User: How can a small helical protein cover a surface where exposed hydrophobic side chains lie beside acidic ones and polar strands? The target is the SEA domain of the Caenorhabditis elegans transmembrane cell adhesion receptor mua-3.

Target: VVESWNVPLWVVRDKEKPIVFSESFDNPQTPVYKDYSKRLEKGIEGCYPHTELKNAFVTAEVNDIVNPVLMNASYDTGLLFNTTVHFRKGMVHVPSDAYYQLIKYVTKENNNEVGDSELYLNPTQP

Starting minibinder: MTLEEFLIKKGVPPFDKAKMSKEEQRQQVRKVYKAVGELKKETGDDEQVNKEAIEIFALMARQ

Advisor: It has to bury the greasy groups while leaving the polar ones with partners or water. All structures and binding effects here come from computation, not from experiment. The binder presents its second and third helices and the loop at its tail, and each candidate builds on the best design so far.

User: In the binder's third helix, Ala58 rests against target Pro95. What does A58S do?

Advisor: Predicted binding is essentially unchanged, so alanine stays. Ser58 lies against target Ser96 instead, which suggests that another small side chain can fit here without adding much.

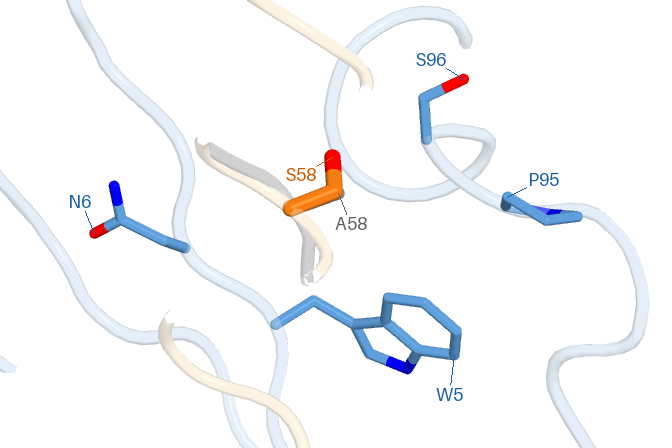
A58S, with the old side chain in gray, the new one in orange, and target Trp5, Asn6, Pro95 and Ser96 in blue. Each close-up shows one of several predicted models, with close polar atoms joined by dashes; the text counts only contacts that most of the models share.

User: Its neighbor Phe57 leans on target Pro8. How does F57S fare?

Advisor: Predicted binding is weaker, and the swap is dropped. Ser57 meets target Asn6 in place of Pro8, while binder Arg30 loses its hydrogen bond to the target Ile65 backbone. Aromatic rings stack well on proline, and serine is probably too small to replace that surface.

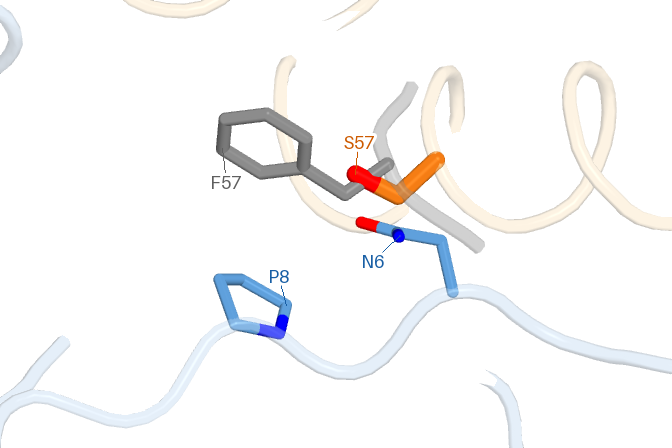
F57S beside target Asn6 and Pro8.

User: Gly37, in the binder's second helix, only grazes target Met71. What about G37E?

Advisor: This candidate is far less likely to bind, by the model, so glycine stays. No reliable bound arrangement emerges. One plausible reason is that the helix passes too close to the target to fit a glutamate.

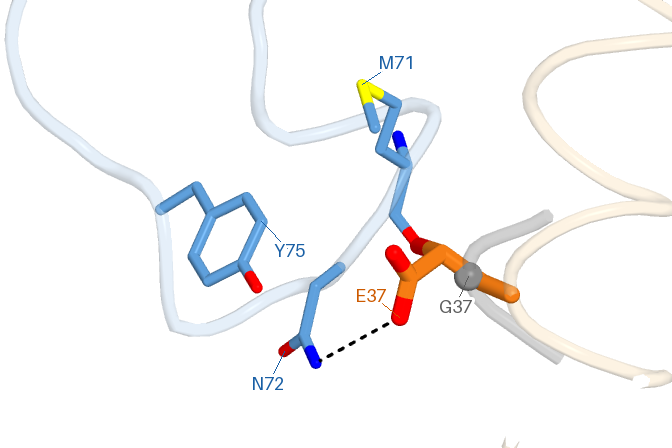
G37E with target Met71, Asn72 and Tyr75.

User: A turn earlier, binder Tyr33 sits among target Pro8, Val66, Met71 and Leu80. What happens with Y33I?

Advisor: The swap is predicted to be tolerated, with no advantage, and is not kept. Ile33 retains target Met71 and Leu80 and trades Pro8 and Val66 for Leu70. This hydrophobic patch seems to accept a nonpolar side chain even without a ring.

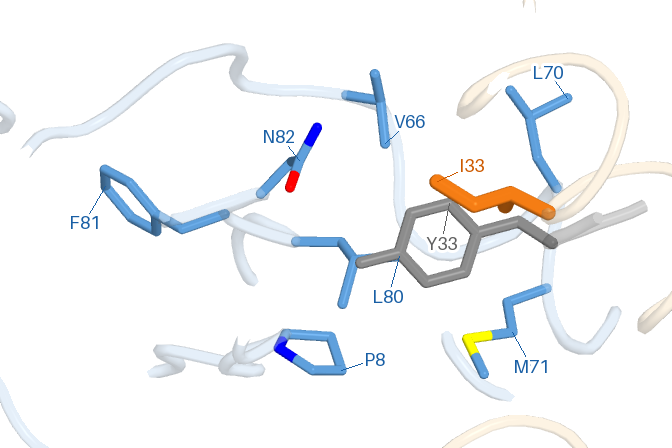
Y33I among target Pro8, Val66, Leu70, Met71 and Leu80.

User: In the binder's tail, Ala61 lies along target Ser4, Trp5 and Asn6. What does A61K change?

Advisor: Predicted binding stays about level, and alanine remains. Lys61 contacts target Thr84 instead, and new hydrogen bonds form elsewhere, to target Thr124 and Gln125. The gains and losses may cancel.

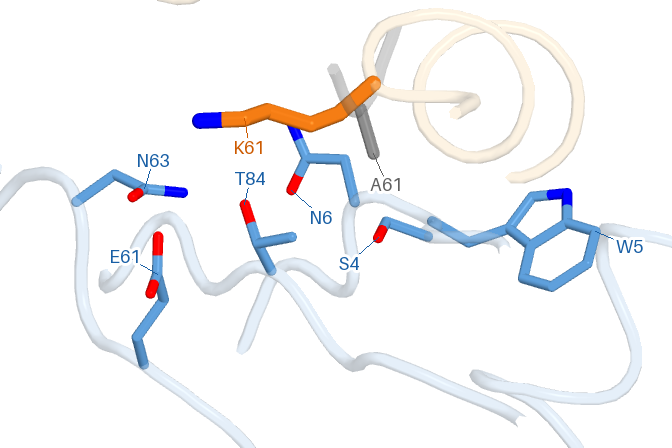
A61K near target Ser4, Trp5, Asn6 and Thr84.

User: Back at binder Gly37, with its glancing contact to target Met71, what does G37F do?

Advisor: It is predicted to destabilize the complex severely and is discarded. Again the model finds no dependable placement for the binder. Since an acidic and a hydrophobic replacement fare alike, lack of room is a likelier explanation than charge.

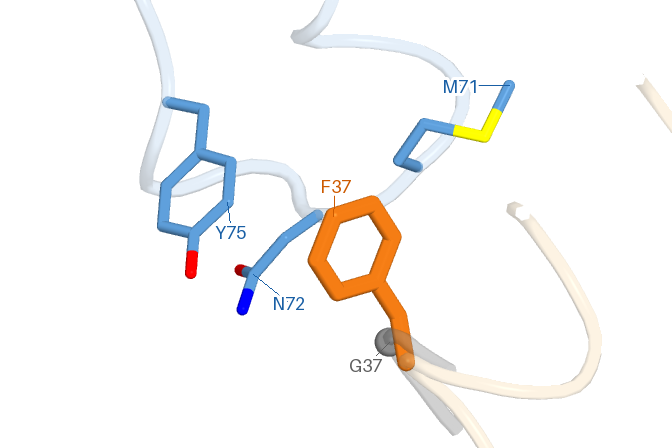
G37F with target Met71, Asn72 and Tyr75.

User: The binder ends in Gln63, which brushes target Val2 and Ser4. How about Q63L?

Advisor: Predicted binding is much the same, so glutamine stays. Leu63 finds no lasting partner on the target, and this terminal side chain probably contributes little in either form.

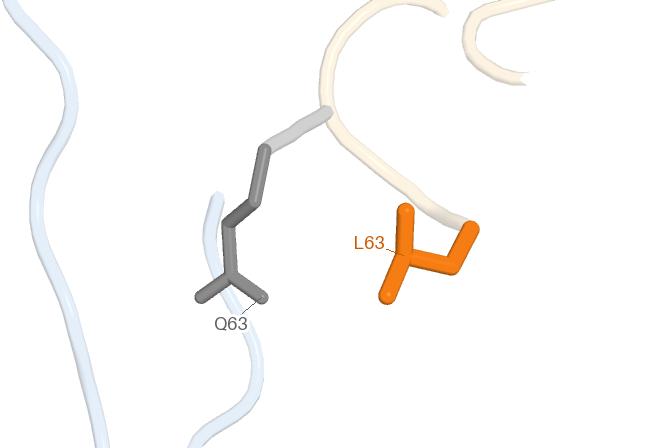
Q63L, with the old binder laid onto the new pose and no target residue near enough to draw.

User: Binder Arg30, in the second helix, forms salt bridges with target Asp26 and Asp64, hydrogen-bonds to the Ile65 backbone and lies against Val66 and Leu70. Binder Met60, in the third, skims target Asn6. What do R30Y and M60H do together?

Advisor: Predicted binding is greatly reduced, and neither is kept. The modelled complex is too uncertain to interpret. Losing Arg30 is the natural suspect, because tyrosine offers the aspartates no positive charge, but the pair does not separate that from an effect of His60.

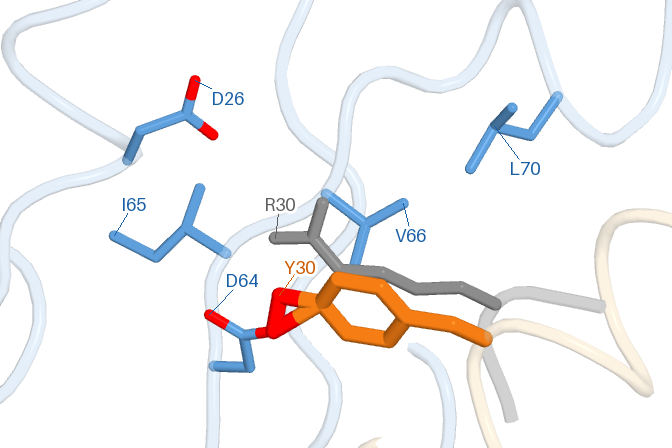
R30Y facing target Asp26, Asp64, Ile65, Val66 and Leu70.

User: What if Y33F and F57Y come together? Binder Tyr33 covers target Pro8, Val66, Met71 and Leu80, and binder Phe57 shares Pro8.

Advisor: Predicted binding is improved, making this the best design so far. Both rings keep their partners, while binder Asn50 and Ile54 now meet target Gln125. Removing a hydroxyl may suit the greasy patch, and adding one at position 57 may suit more polar surroundings, but neither swap can be credited alone.

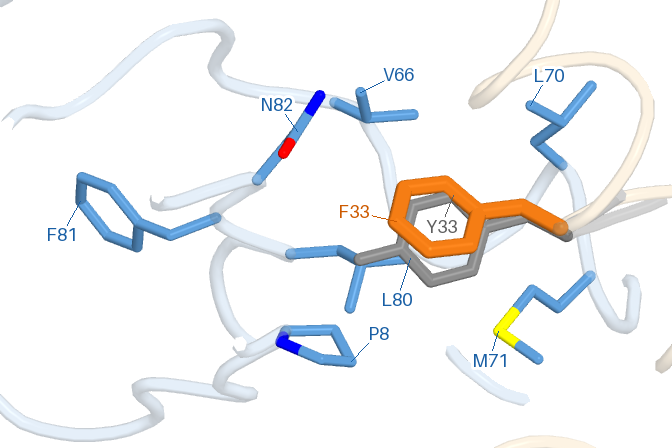
Y33F among target Pro8, Val66, Met71 and Leu80.

User: Lys22, in the binder's second helix, has no persistent contact with the target. What comes of K22R?

Advisor: The swap is predicted to be advantageous and is carried forward. Arg22 has no steady partner either, although a hydrogen bond appears between the backbones of binder Ala58 and target Asn6. The local contacts do not explain the gain.

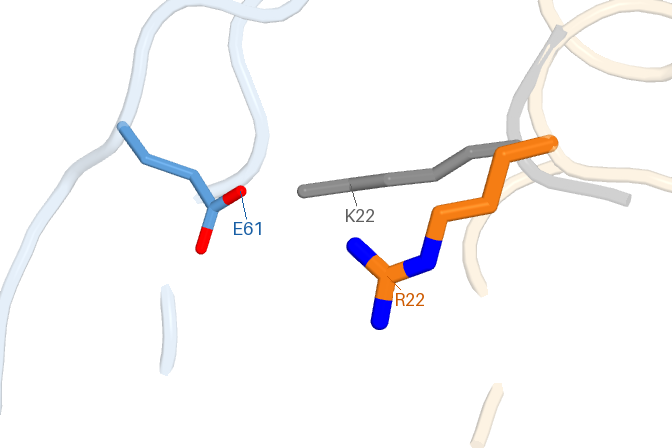
K22R with target Glu61.

User: In the tail, binder Arg62 rests on target Trp5. How does R62K compare?

Advisor: Predicted binding is weaker, so arginine stays. Lys62 still touches Trp5 and adds a backbone hydrogen bond with target Ser4, but binder Arg30 loses its bond to the target Ile65 backbone. A shift in how the binder sits may be responsible, though the contacts give no clear answer.

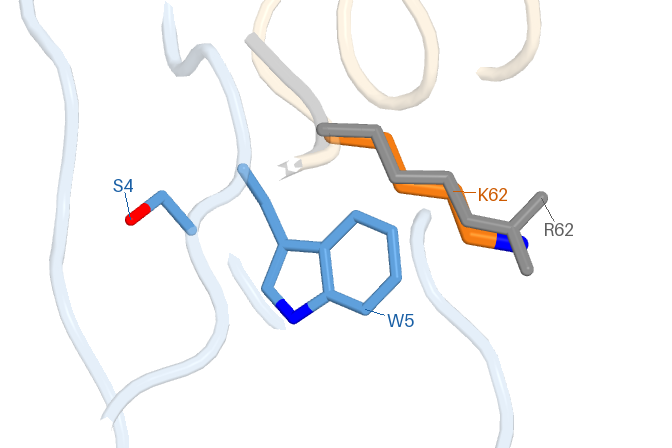
R62K beside target Ser4 and Trp5.

User: Binder Ala58 now touches target Pro95 and pairs its backbone with that of target Asn6. What does A58N do?

Advisor: It is predicted to be damaging and is left behind. Asn58 reaches target Trp5 and hydrogen-bonds to the Pro95 backbone, but the pairing with Asn6 is gone. Given that serine is tolerated in the starting design, asparagine may simply be too large for this close approach.

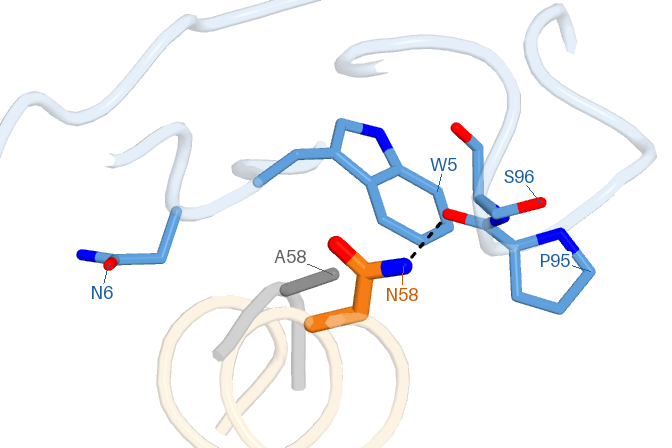
A58N among target Trp5, Asn6, Pro95 and Ser96.

User: Lys40, in the binder's second helix, only just reaches target Met71, Tyr75 and Pro126. And K40R?

Advisor: Predicted binding is stronger, and this candidate becomes the best design so far. Arg40 hydrogen-bonds to the backbone of target Gln125 and Pro126. Elsewhere, binder Arg62 gains a salt bridge with target Glu61 and a hydrogen bond to Asn63. Arginine's broad guanidinium group can span neighboring oxygens, which probably suits this end of the target chain better than lysine's amine does.

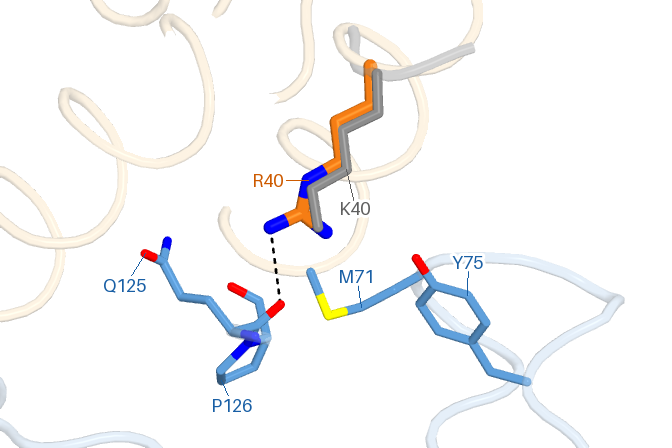
K40R with target Met71, Tyr75, Gln125 and Pro126.

User: Binder Arg62 now engages target Glu61 and Asn63, and its backbone bonds to target Thr84. What does R62K do in this setting?

Advisor: The candidate is less likely to bind, by the model, and is set aside. Lys62 leaves those partners for a salt bridge with target Glu3 and contact with Trp5. Positive charge alone apparently does not reproduce what arginine offers.

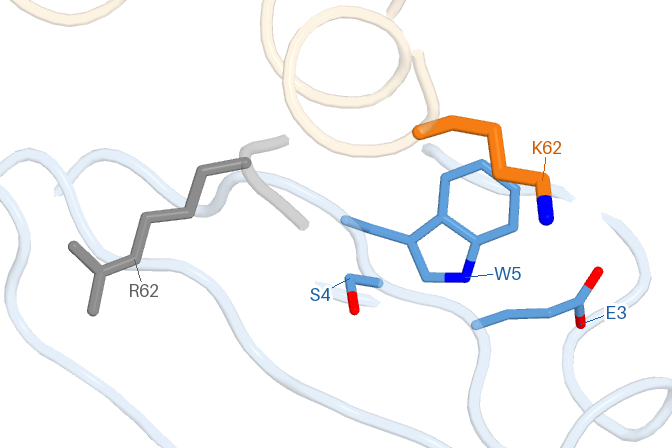
R62K near target Glu3, Ser4 and Trp5, with the old binder laid onto the new pose.

User: Suppose K51A accompanies R62K. Lys51, in the binder's third helix, grazes target Tyr100, and Arg62 has the same partners as before.

Advisor: Predicted binding is reduced, so neither swap stays. Ala51 remains at the fringe of Tyr100, and Lys62 holds the salt bridge to target Glu61 without the bonds to Asn63 and Thr84. R62K is the likelier cause, since it is unfavorable alone, while the separate effect of K51A is unknown.

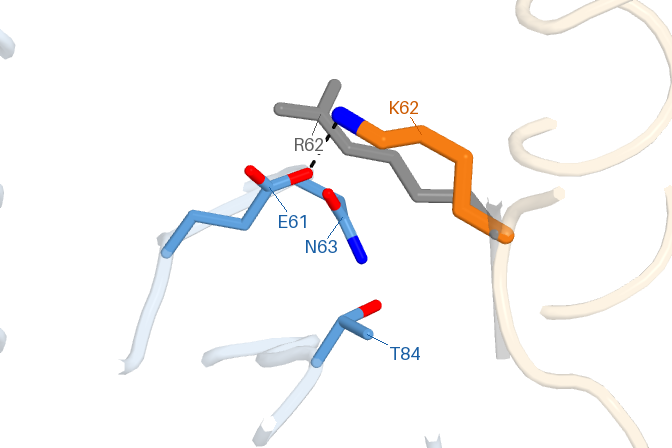
R62K with target Glu61, Asn63 and Thr84.

User: In the binder's third helix, Glu55 now lightly touches target Ser96, and Leu59 lies against target Trp5. What about E55Y with L59M?

Advisor: The pair leaves predicted binding about where it is and is not adopted. Tyr55 settles on target Pro95, and Met59 spans Trp5 and Pro95. However, binder Phe33 loses target Val66, and binder Arg40 loses its bond to target Gln125, which may offset the added packing.

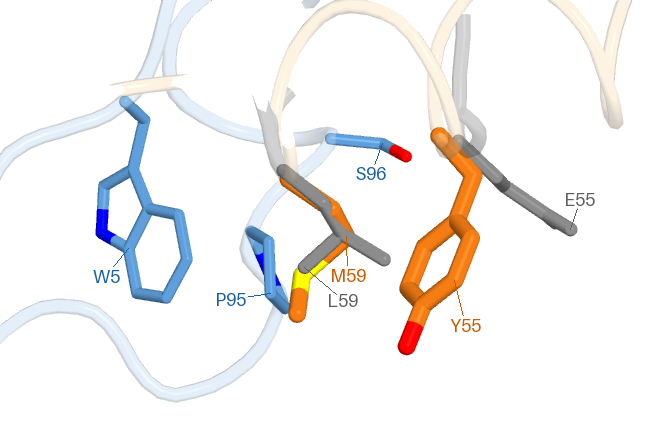
L59M and E55Y beside target Trp5, Pro95 and Ser96.

User: And E55Y alone, replacing that glutamate at the edge of target Ser96?

Advisor: It is predicted to be tolerated without benefit, so glutamate stays. Tyr55 again meets target Pro95, and the same Phe33 and Arg40 contacts disappear. That trade therefore does not need Met59, and extra packing here may come at the expense of the second helix.

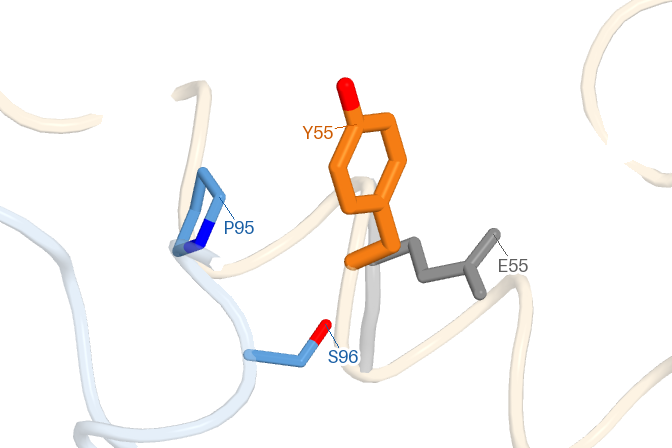
E55Y beside target Pro95 and Ser96.

User: Which design stands best overall?

Advisor: The one carrying K22R, Y33F, K40R and F57Y. Its predicted binding is far stronger than the starting design's, and its interface is modelled with confidence.

Final minibinder: MTLEEFLIKKGVPPFDKAKMSREEQRQQVRKVFKAVGELRKETGDDEQVNKEAIEIYALMARQ

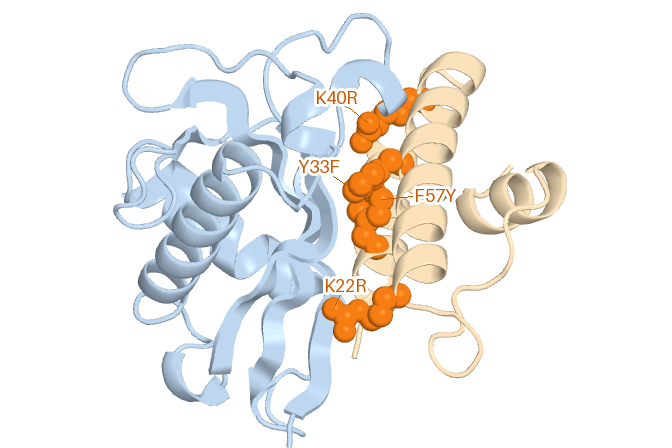
The final complex, with the target in pale blue, the binder in pale orange and the side chains that differ from the start as orange spheres.

User: So what does this target want from a binder?

Advisor: The predictions favor a hydrophobic center with arginines around it. Binder position 33 wants a sizable nonpolar side chain for the target patch of Pro8, Val66, Met71 and Leu80. At position 57 they favor an aromatic ring over target Pro8, and in the final model Tyr57 also hydrogen-bonds to the target Pro126 backbone. Binder Ile54 adds packing against target Tyr99 and Tyr100, though no swap tests it.

Around that center, binder Arg30 pairs with target Asp26 and Asp64, alongside the untested binder Arg26. Arginine is favored over lysine at binder position 40, facing the backbone of target Gln125 and Pro126, and at 62, facing target Glu61 and Asn63. The same preference holds at 22, without an evident contact to explain it.

The predictions also favor keeping glycine at binder position 37 and a small residue at 58. They argue against bulk at either, against serine at 57 and, less directly, against replacing Arg30. The swaps tried at 55, 59, 61 and 63 rearrange contacts with no predicted gain, so a new contact is best weighed against what the rest of the interface gives up.